The target, a Knr4/Smi1-like domain-containing protein from Pseudomonadota: MAKEIASIIEEINRIDDPTGRKLTLPDDALIHKYESATGFQFSEDYKEFLKNVSNAFVGYLSPLILNEEMGGVYGELLTTIQQARSVGLPDNWLPICEDNGDYYCIAPDGLIRFWSHDGPSDESWPNLATWADEVWIQGK

The starting design, an 88-residue minibinder: GEEEIKARIKRIAEKLLEKFEKSLERHKKKDPEFIEEFKKLIEEAEKLSAKEQIKIYEEFFEKHAGKFPFDRLPETFQFLVRFLIDLQ

Computed backbone of the complex, before any changes:
């Protein structure tokens, strides 16, 4: 059964570690700044993901972060996009998670797609919720 | 508290170990000596204070910087530690 972003947000919040410090999640104003700076219009699913769970500690991957205090730090979205472009990530793919020089991205066709620095990949997921469930939570 | 910080450092290190193992597999590479060395480091680090753990992990990742050109372990570790530790 296909997952919706709201269901995945609930699941992540349920399994996330509540202890320790977490980075502040972005609000709508910060998201608009990032849209302007990156040149992308973020999907509603990605905005909900960012505002609610992008700082969560689940799985072995960490989604890219929108946080002004982390400017210049690898793992923050603007800094990481620059690195991704420098190694050949297409300009119209929006990276949302980094994996050792490879990237999971929102592609122009609306799918989540994997880009590998080592050559072509045809891995894709129908939406962000499916990617979050299968890759981020389950580690597939 | 100190025990919470140590638990999160361990989770970060285990997360990076799994991330690195998955990346090796995906790129059809093997490095059993690095993997074993990293696992031993996790075991040794558990006996240290949180500050000492951060230092020994940073030294390890810097020692191995550039060994695998597709990996960003030193920077990813520093990011996660700043997220968790540098502000405690």
């Amino acid at each position: 059964m296909a997952k919706e972003i709201a269901s995945i947000i609930e699941e992540i919040n349920r399994i996330d570690d509540p202890t320790g410090r977490k980075l502040t999640l972005p609000d709508d104003a910060l998201i608009h700044k990032y849209e302007s700076a990156t040149g992308f219009q973020f999907s509603e699913d990605y905005k909900e993901f960012l505002k609610n769970v992008s700082n969560a500690f689940v799985g072995y991957l960490s989604p890219l972060i929108l946080n002004e205090e982390m400017g210049g730090v690898y793992g923050e979205l603007l800094t990481t996009i620059q690195q991704a472009r420098s190694v050949g990530l297409p300009d119209n793919w929006l990276p949302i998670c980094e994996d050792n020089g490879d990237y999971y991205c929102i592609a122009p066709d609306g799918l989540i797609r994997f880009w590998s620095h080592d050559g072509p990949s045809d891995e894709s997921w129908p939406n962000l919720a499916t990617w979050a469930d299968e890759v981020w939570i389950q580690g597939k | 508290g100190e025990e919470e910080i140590k638990a999160r450092i361990k989770r970060i290190a285990e997360k990076l170990l799994e991330k690195f193992e998955k990346s090796l597999e995906r790129h059809k590479k093997k490095d059993p000596e690095f993997i074993e060395e990293f696992k031993k480091l996790i075991e040794e680090a558990e006996k240290l204070s949180a500050k000492e753990q951060i230092k020994i992990y940073e030294e390890f990742f810097e020692k191995h910087a550039g060994k695998f050109p597709f990996d960003r372990l030193p920077e990813t570790f520093q990011f996660l530690v700043r997220f968790l530790i540098d502000l405690q």

The site was mostly loops. Binder helix 1 ran from target D17 along the F57 to L61 loop and on to an acidic patch around target N100. Helix 4 lay against target L23, I65, M70 and Y74. All structures here were predicted, and every effect on binding was judged from a computed interface score rather than measured.

## Mutant 1: R11H, R26H

R11H with R26H gave a large predicted loss. Binder R11 had formed a salt bridge with target D17, while R26 paired with target E123 and hydrogen-bonded to Y104. Histidine, shorter and mostly neutral, probably replaces these poorly, but the mutant could not be placed reliably.

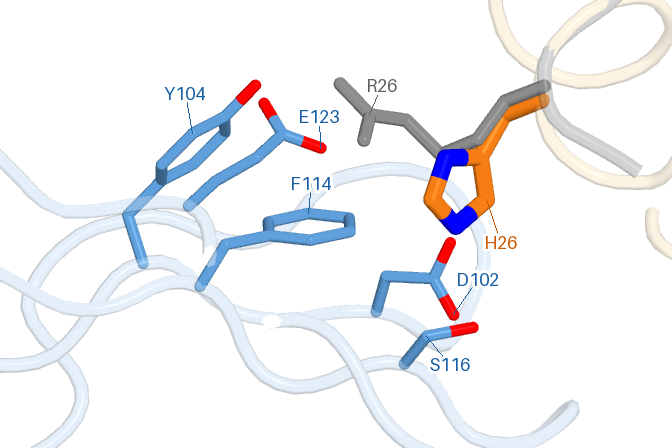
R26H overlaid on the earlier pose, with the old side chain gray, the new one orange, and target residues including Y104, F114 and E123 blue. Each close-up shows one of several predicted models, with close polar atoms joined by dashes; some don't hold up in repeat predictions, and the text doesn't count them.

## Mutant 2: F79N, L87W

F79N plus L87W was far inferior by the score to the template, meaning the best design so far. Binder F79 had rested on target I65, M70, V73 and G75, whereas L87 only grazed target R21. No trustworthy pose emerged. A polar amide in that greasy patch is the likelier cause, though neither substitution was tested alone.

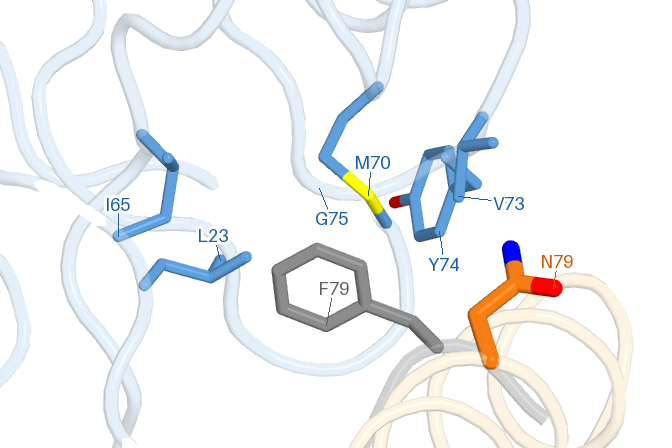
F79N overlaid on the earlier pose, near target I65, M70 and V73.

## Mutant 3: R11K, R72N

With R11K and R72N, the modelled interface improved. K11 kept the salt bridge to target D17 and the contact with F57. Binder R72 had leaned on target Y74 and Q83; the smaller N72 stayed against Y74 and added a hydrogen bond to it. Either substitution may have helped, and both entered the template.

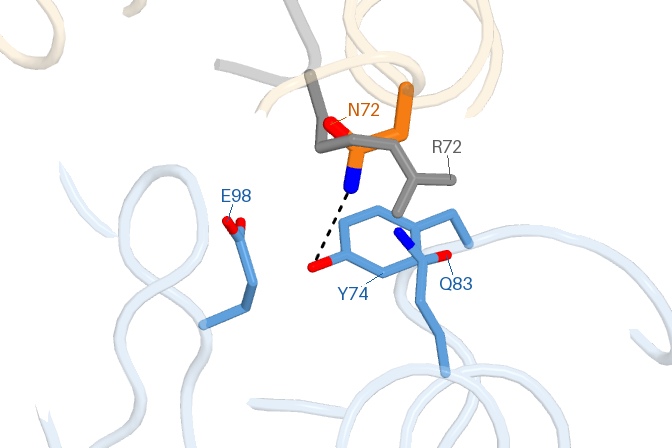
R72N beside target Y74, Q83 and E98.

## Mutant 4: R8L, F70Y, F83Q

Combining R8L, F70Y and F83Q brought a predicted gain. L8 touched target T19 as well as G20, while Y70 gave up the contact with target N100. Binder Q83 still lay against target L23 and now hydrogen-bonded to the N55 backbone. An amide may suit that exposed backbone, but the credit cannot be divided. All three were carried forward.

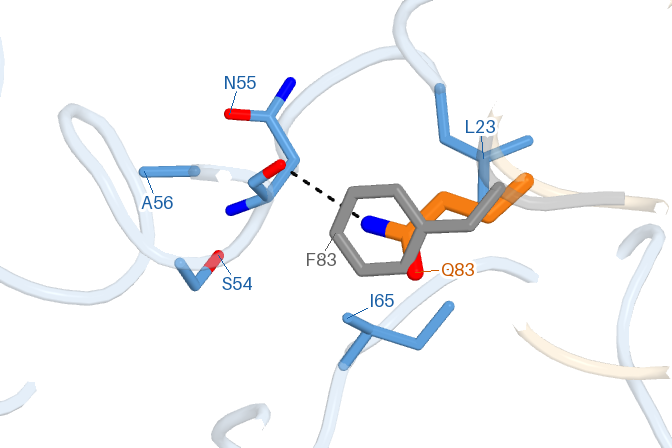
F83Q near target L23, N55 and A56.

## Mutant 5: E75P, Q83R

E75P and Q83R left the score essentially unchanged. P75 contacted target Y74 as the glutamate had, suggesting the charge mattered little. R83 added a hydrogen bond to the target A56 backbone without net benefit, and the template stayed.

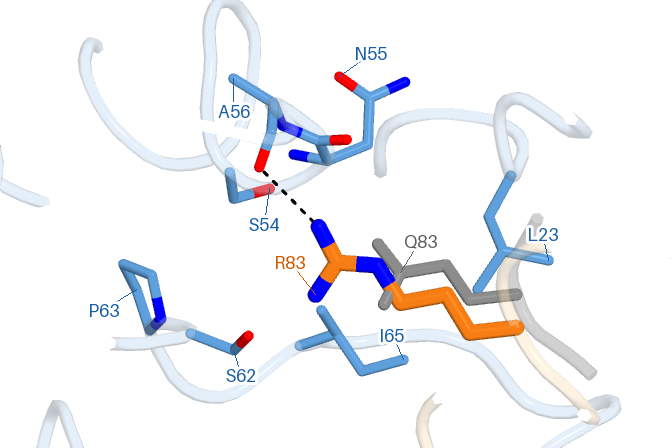
Q83R alongside target L23, N55 and A56.

## Mutant 6: I12G, K15Y

After I12G and K15Y, the modelled interface deteriorated sharply. Binder K15 had hydrogen-bonded to the backbone of target V58, G59 and L61, while I12 only brushed target F57. The mutant had no dependable pose. Tyrosine presumably cannot mimic that ammonium group, and glycine may also have loosened helix 1.

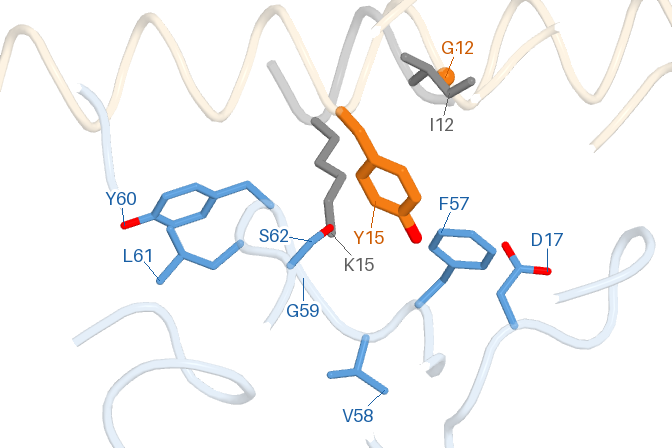
K15Y and I12G by the target loop from F57 to S62.

## Mutant 7: S23R, D86N

The S23R, D86N mutant tied with the template and was not kept. S23 had hydrogen-bonded to target D99 and N100, and R23 formed salt bridges with target D99 and D102. However, binder H27 lost its bond to target D118, perhaps offsetting them. Binder position 86 remained peripheral.

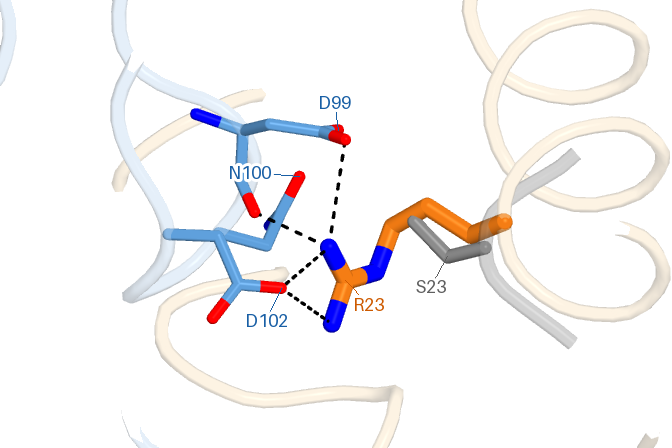
S23R facing target D99, N100 and D102.

## Mutant 8: K15R, N72Y

K15R together with N72Y produced neither a predicted gain nor a loss. R15 preserved the bonds to the target V58, G59 and L61 backbone and also reached S62, so arginine seems a workable substitute. Y72 spread from target Y74 onto target Q83, N100 and G101, while binder S23 lost its hydrogen bonds. The template stood.

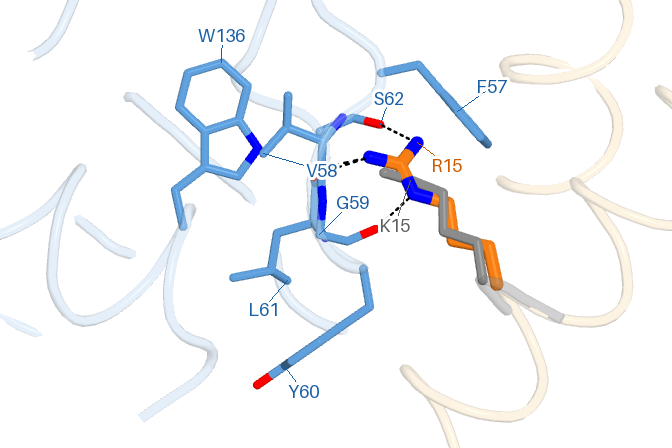
K15R with target V58, G59, L61 and S62.

## Mutant 9: F68M, Q83R

Pairing F68M with Q83R made no appreciable difference to the score. M68 retained target H117 and added G101, and binder R83 again reached the target A56 backbone. The added contacts brought no evident advantage, and neither substitution was adopted.

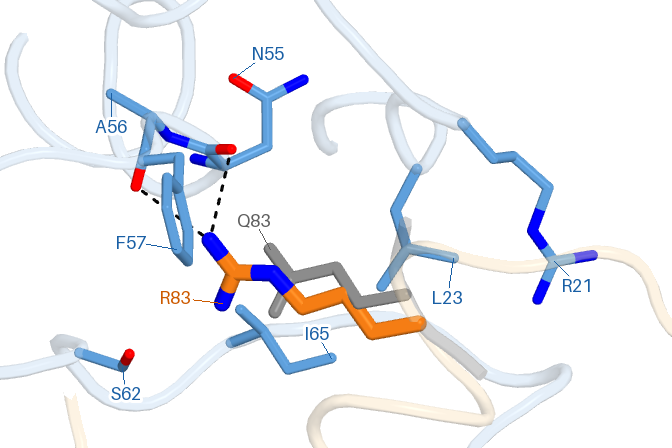
Q83R among target L23, N55, A56 and F57.

## Mutant 10: S23Y, Q83Y

S23Y with Q83Y was inferior by the score. Y23 traded the serine's hydrogen bonds to target D99 and N100 for one to H117, and binder P69 came off N100. Y83 made much the same contacts as the tolerated arginine. That hints at a rigid ring fitting poorly at position 23, without proving it.

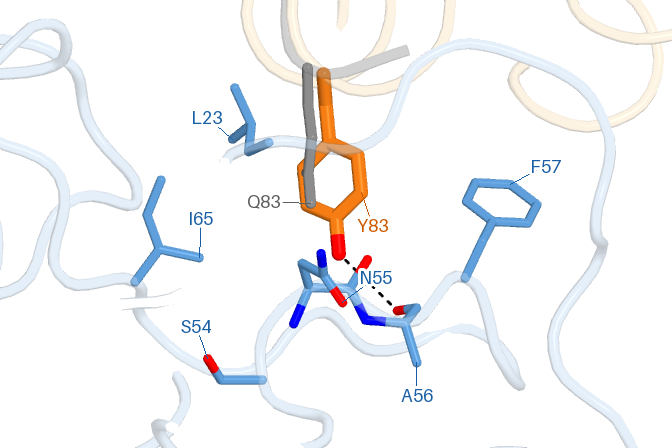
Q83Y next to target L23, N55 and A56.

## Mutant 11: K15I, K22H

K15I and K22H led to a predicted loss. Both new residues still touched target Y60, but I15 had no bonds to the target V58, G59 and L61 backbone, and H22 dropped the one to target G139. Packing alone apparently did not replace the lysines' polar contacts.

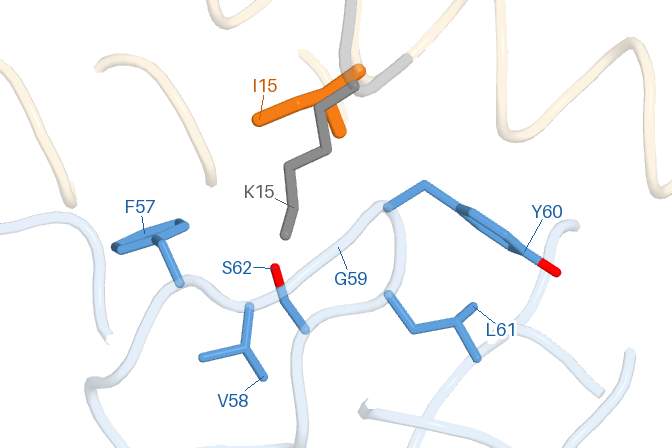
K15I against the target loop from F57 to S62.

## Mutant 12: L8A, I12E, L84V

With L8A, I12E and L84V, the modelled interface deteriorated severely. A8 lost most of the leucine's contact with target T19 and G20, E12 put a charge near target F57, and V84 disengaged from target R21 and F57. The binder shifted, and its K15 lost the bonds to target V58 and G59, making blame hard to assign.

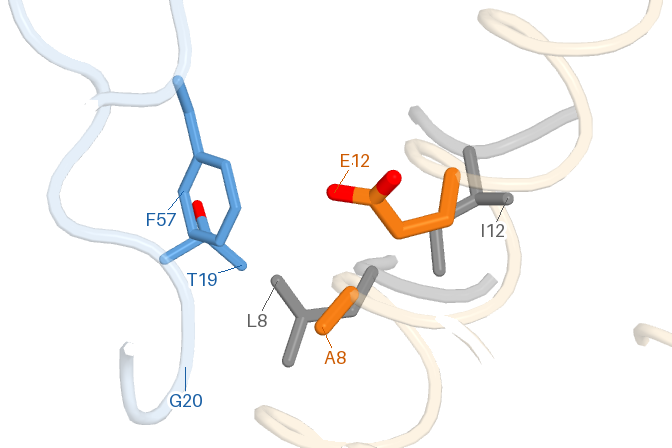
L8A and I12E near target T19, G20 and F57.

## Mutant 13: S23I, F68K, F79M

S23I, F68K and F79M together scored level with the template, which was retained. I23 lost the serine's hydrogen bonds, K68 left target H117, and M79 touched target Y74 and G75 but no longer I65, M70 or V73. New backbone hydrogen bonds from binder P69 and D71 to target N100 may have compensated.

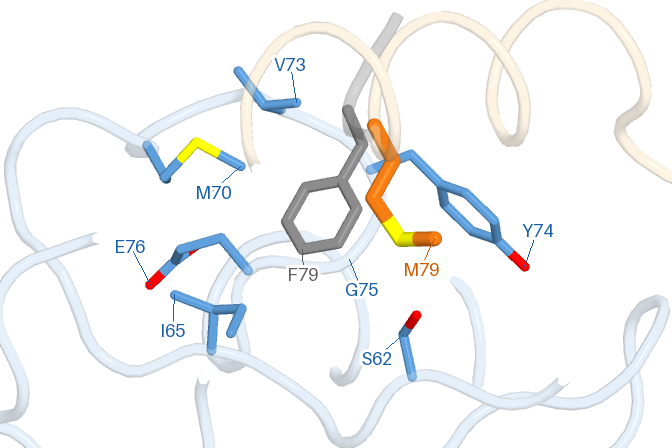
F79M with target I65, M70, Y74 and G75.

## Mutant 14: E4S, R82K

E4S plus R82K was neutral by the score and was not carried forward. Binder position 4 had no stable target contact either way, and K82 lay on target M70 just as the arginine had.

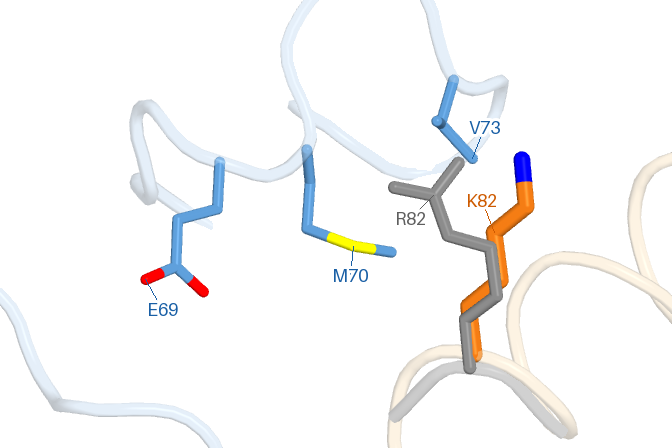
R82K beside target E69, M70 and V73.

## Mutant 15: F20V, L84V

The F20V, L84V mutant was superior by the score and became the template. V20, like the phenylalanine, only skimmed target N100. This time V84 kept the leucine's backbone hydrogen bond with target R21 and its contact with F57. Binder I12 also settled onto F57, but otherwise the contacts do little to explain the result.

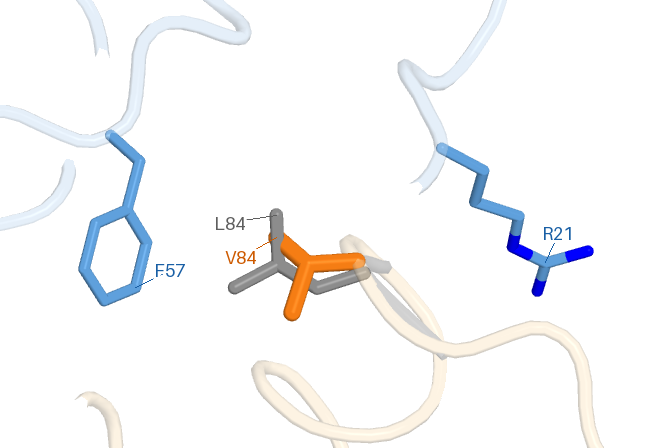
L84V next to target R21 and F57.

## Mutant 16: L80V, R82K, D86W

L80V, R82K and D86W left the modelled interface no better or worse. V80 and W86 made fuller contact with target F57 and R21, respectively. Perhaps in exchange, K82 lost the arginine's bond to the target E69 backbone, and binder K11 lost its bond to target T19. The template was unchanged.

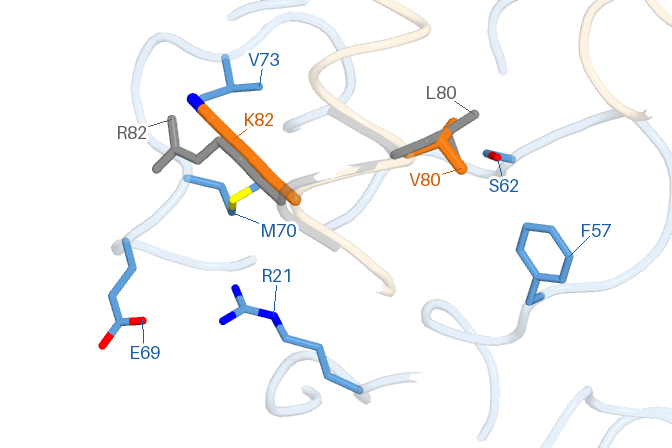
R82K and L80V near target R21, F57, E69 and M70.

## Mutant 17: K11Y, V84D

K11Y with V84D caused a large predicted loss. Both still touched target F57, but Y11 gave up the salt bridge to target D17 and the bond to T19, and D84 lost the backbone bond with target R21. Binder K15 also lost part of its hold on the target loop. The missing positive charge and a carboxylate against an aromatic ring are both plausible causes.

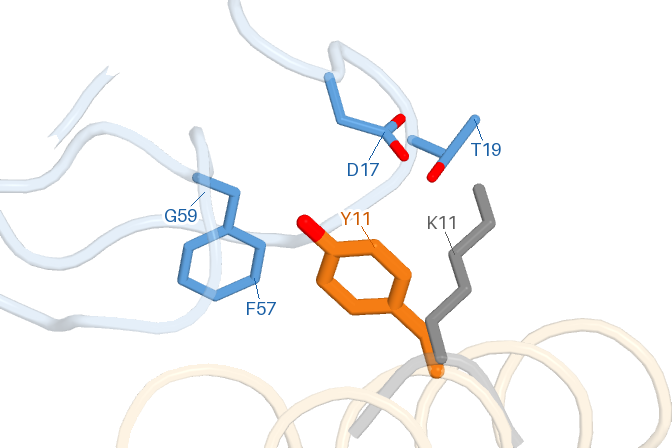
K11Y with target D17, T19 and F57.

## Mutant 18: K15L, K22S

K15L plus K22S was markedly inferior by the score. L15 lay against target F57, G59 and Y60 without the lysine's backbone bonds, and S22 bonded to target Y60 instead of G139. Binder K11 also lost its salt bridge to target D17, suggesting that the disturbance spread along helix 1.

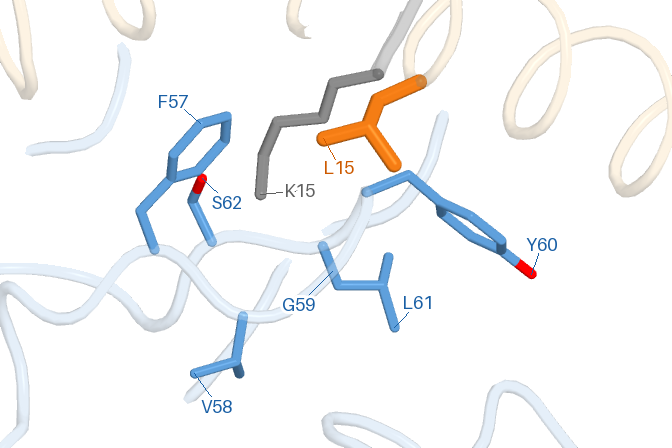
K15L beside target F57, G59 and Y60.

## The best design and what the target wants

Mutant 15 was the best overall and far superior to the start by the score. It carried R8L, R11K, F20V, F70Y, R72N, F83Q and L84V.

Its sequence: GEEEIKALIKKIAEKLLEKVEKSLERHKKKDPEFIEEFKKLIEEAEKLSAKEQIKIYEEFFEKHAGKFPYDNLPETFQFLVRQVIDLQ

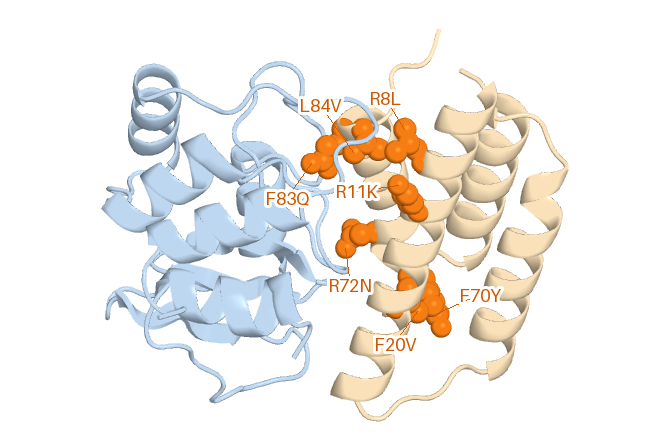
The final complex, with the target pale blue, the binder pale orange and side chains that differ from the start as orange spheres.

On binder helix 1, the predictions favored lysine or arginine at position 15, donating hydrogen bonds to the target V58, G59 and L61 backbone, and a positive residue at 11 opposite target D17. The best design also kept hydrophobic L8 and I12, K22 reaching target G139, and R26 and H27 engaging target E123, D102 and D118.

On helix 4, they favored a hydrophobic residue at 79, with phenylalanine covering target I65, M70 and V73, and an aliphatic one at 84 against target F57. Amides suited positions 72 and 83, though larger residues were tolerated there.

The predictions disfavored aliphatic or aromatic residues at 15, losing the positive charge at 11, 22 or 26, glycine or glutamate at 12, asparagine at 79, aspartate at 84, and possibly tyrosine at 23. Each came with other substitutions, so these are inferences, best supported at position 15, where the pattern recurred.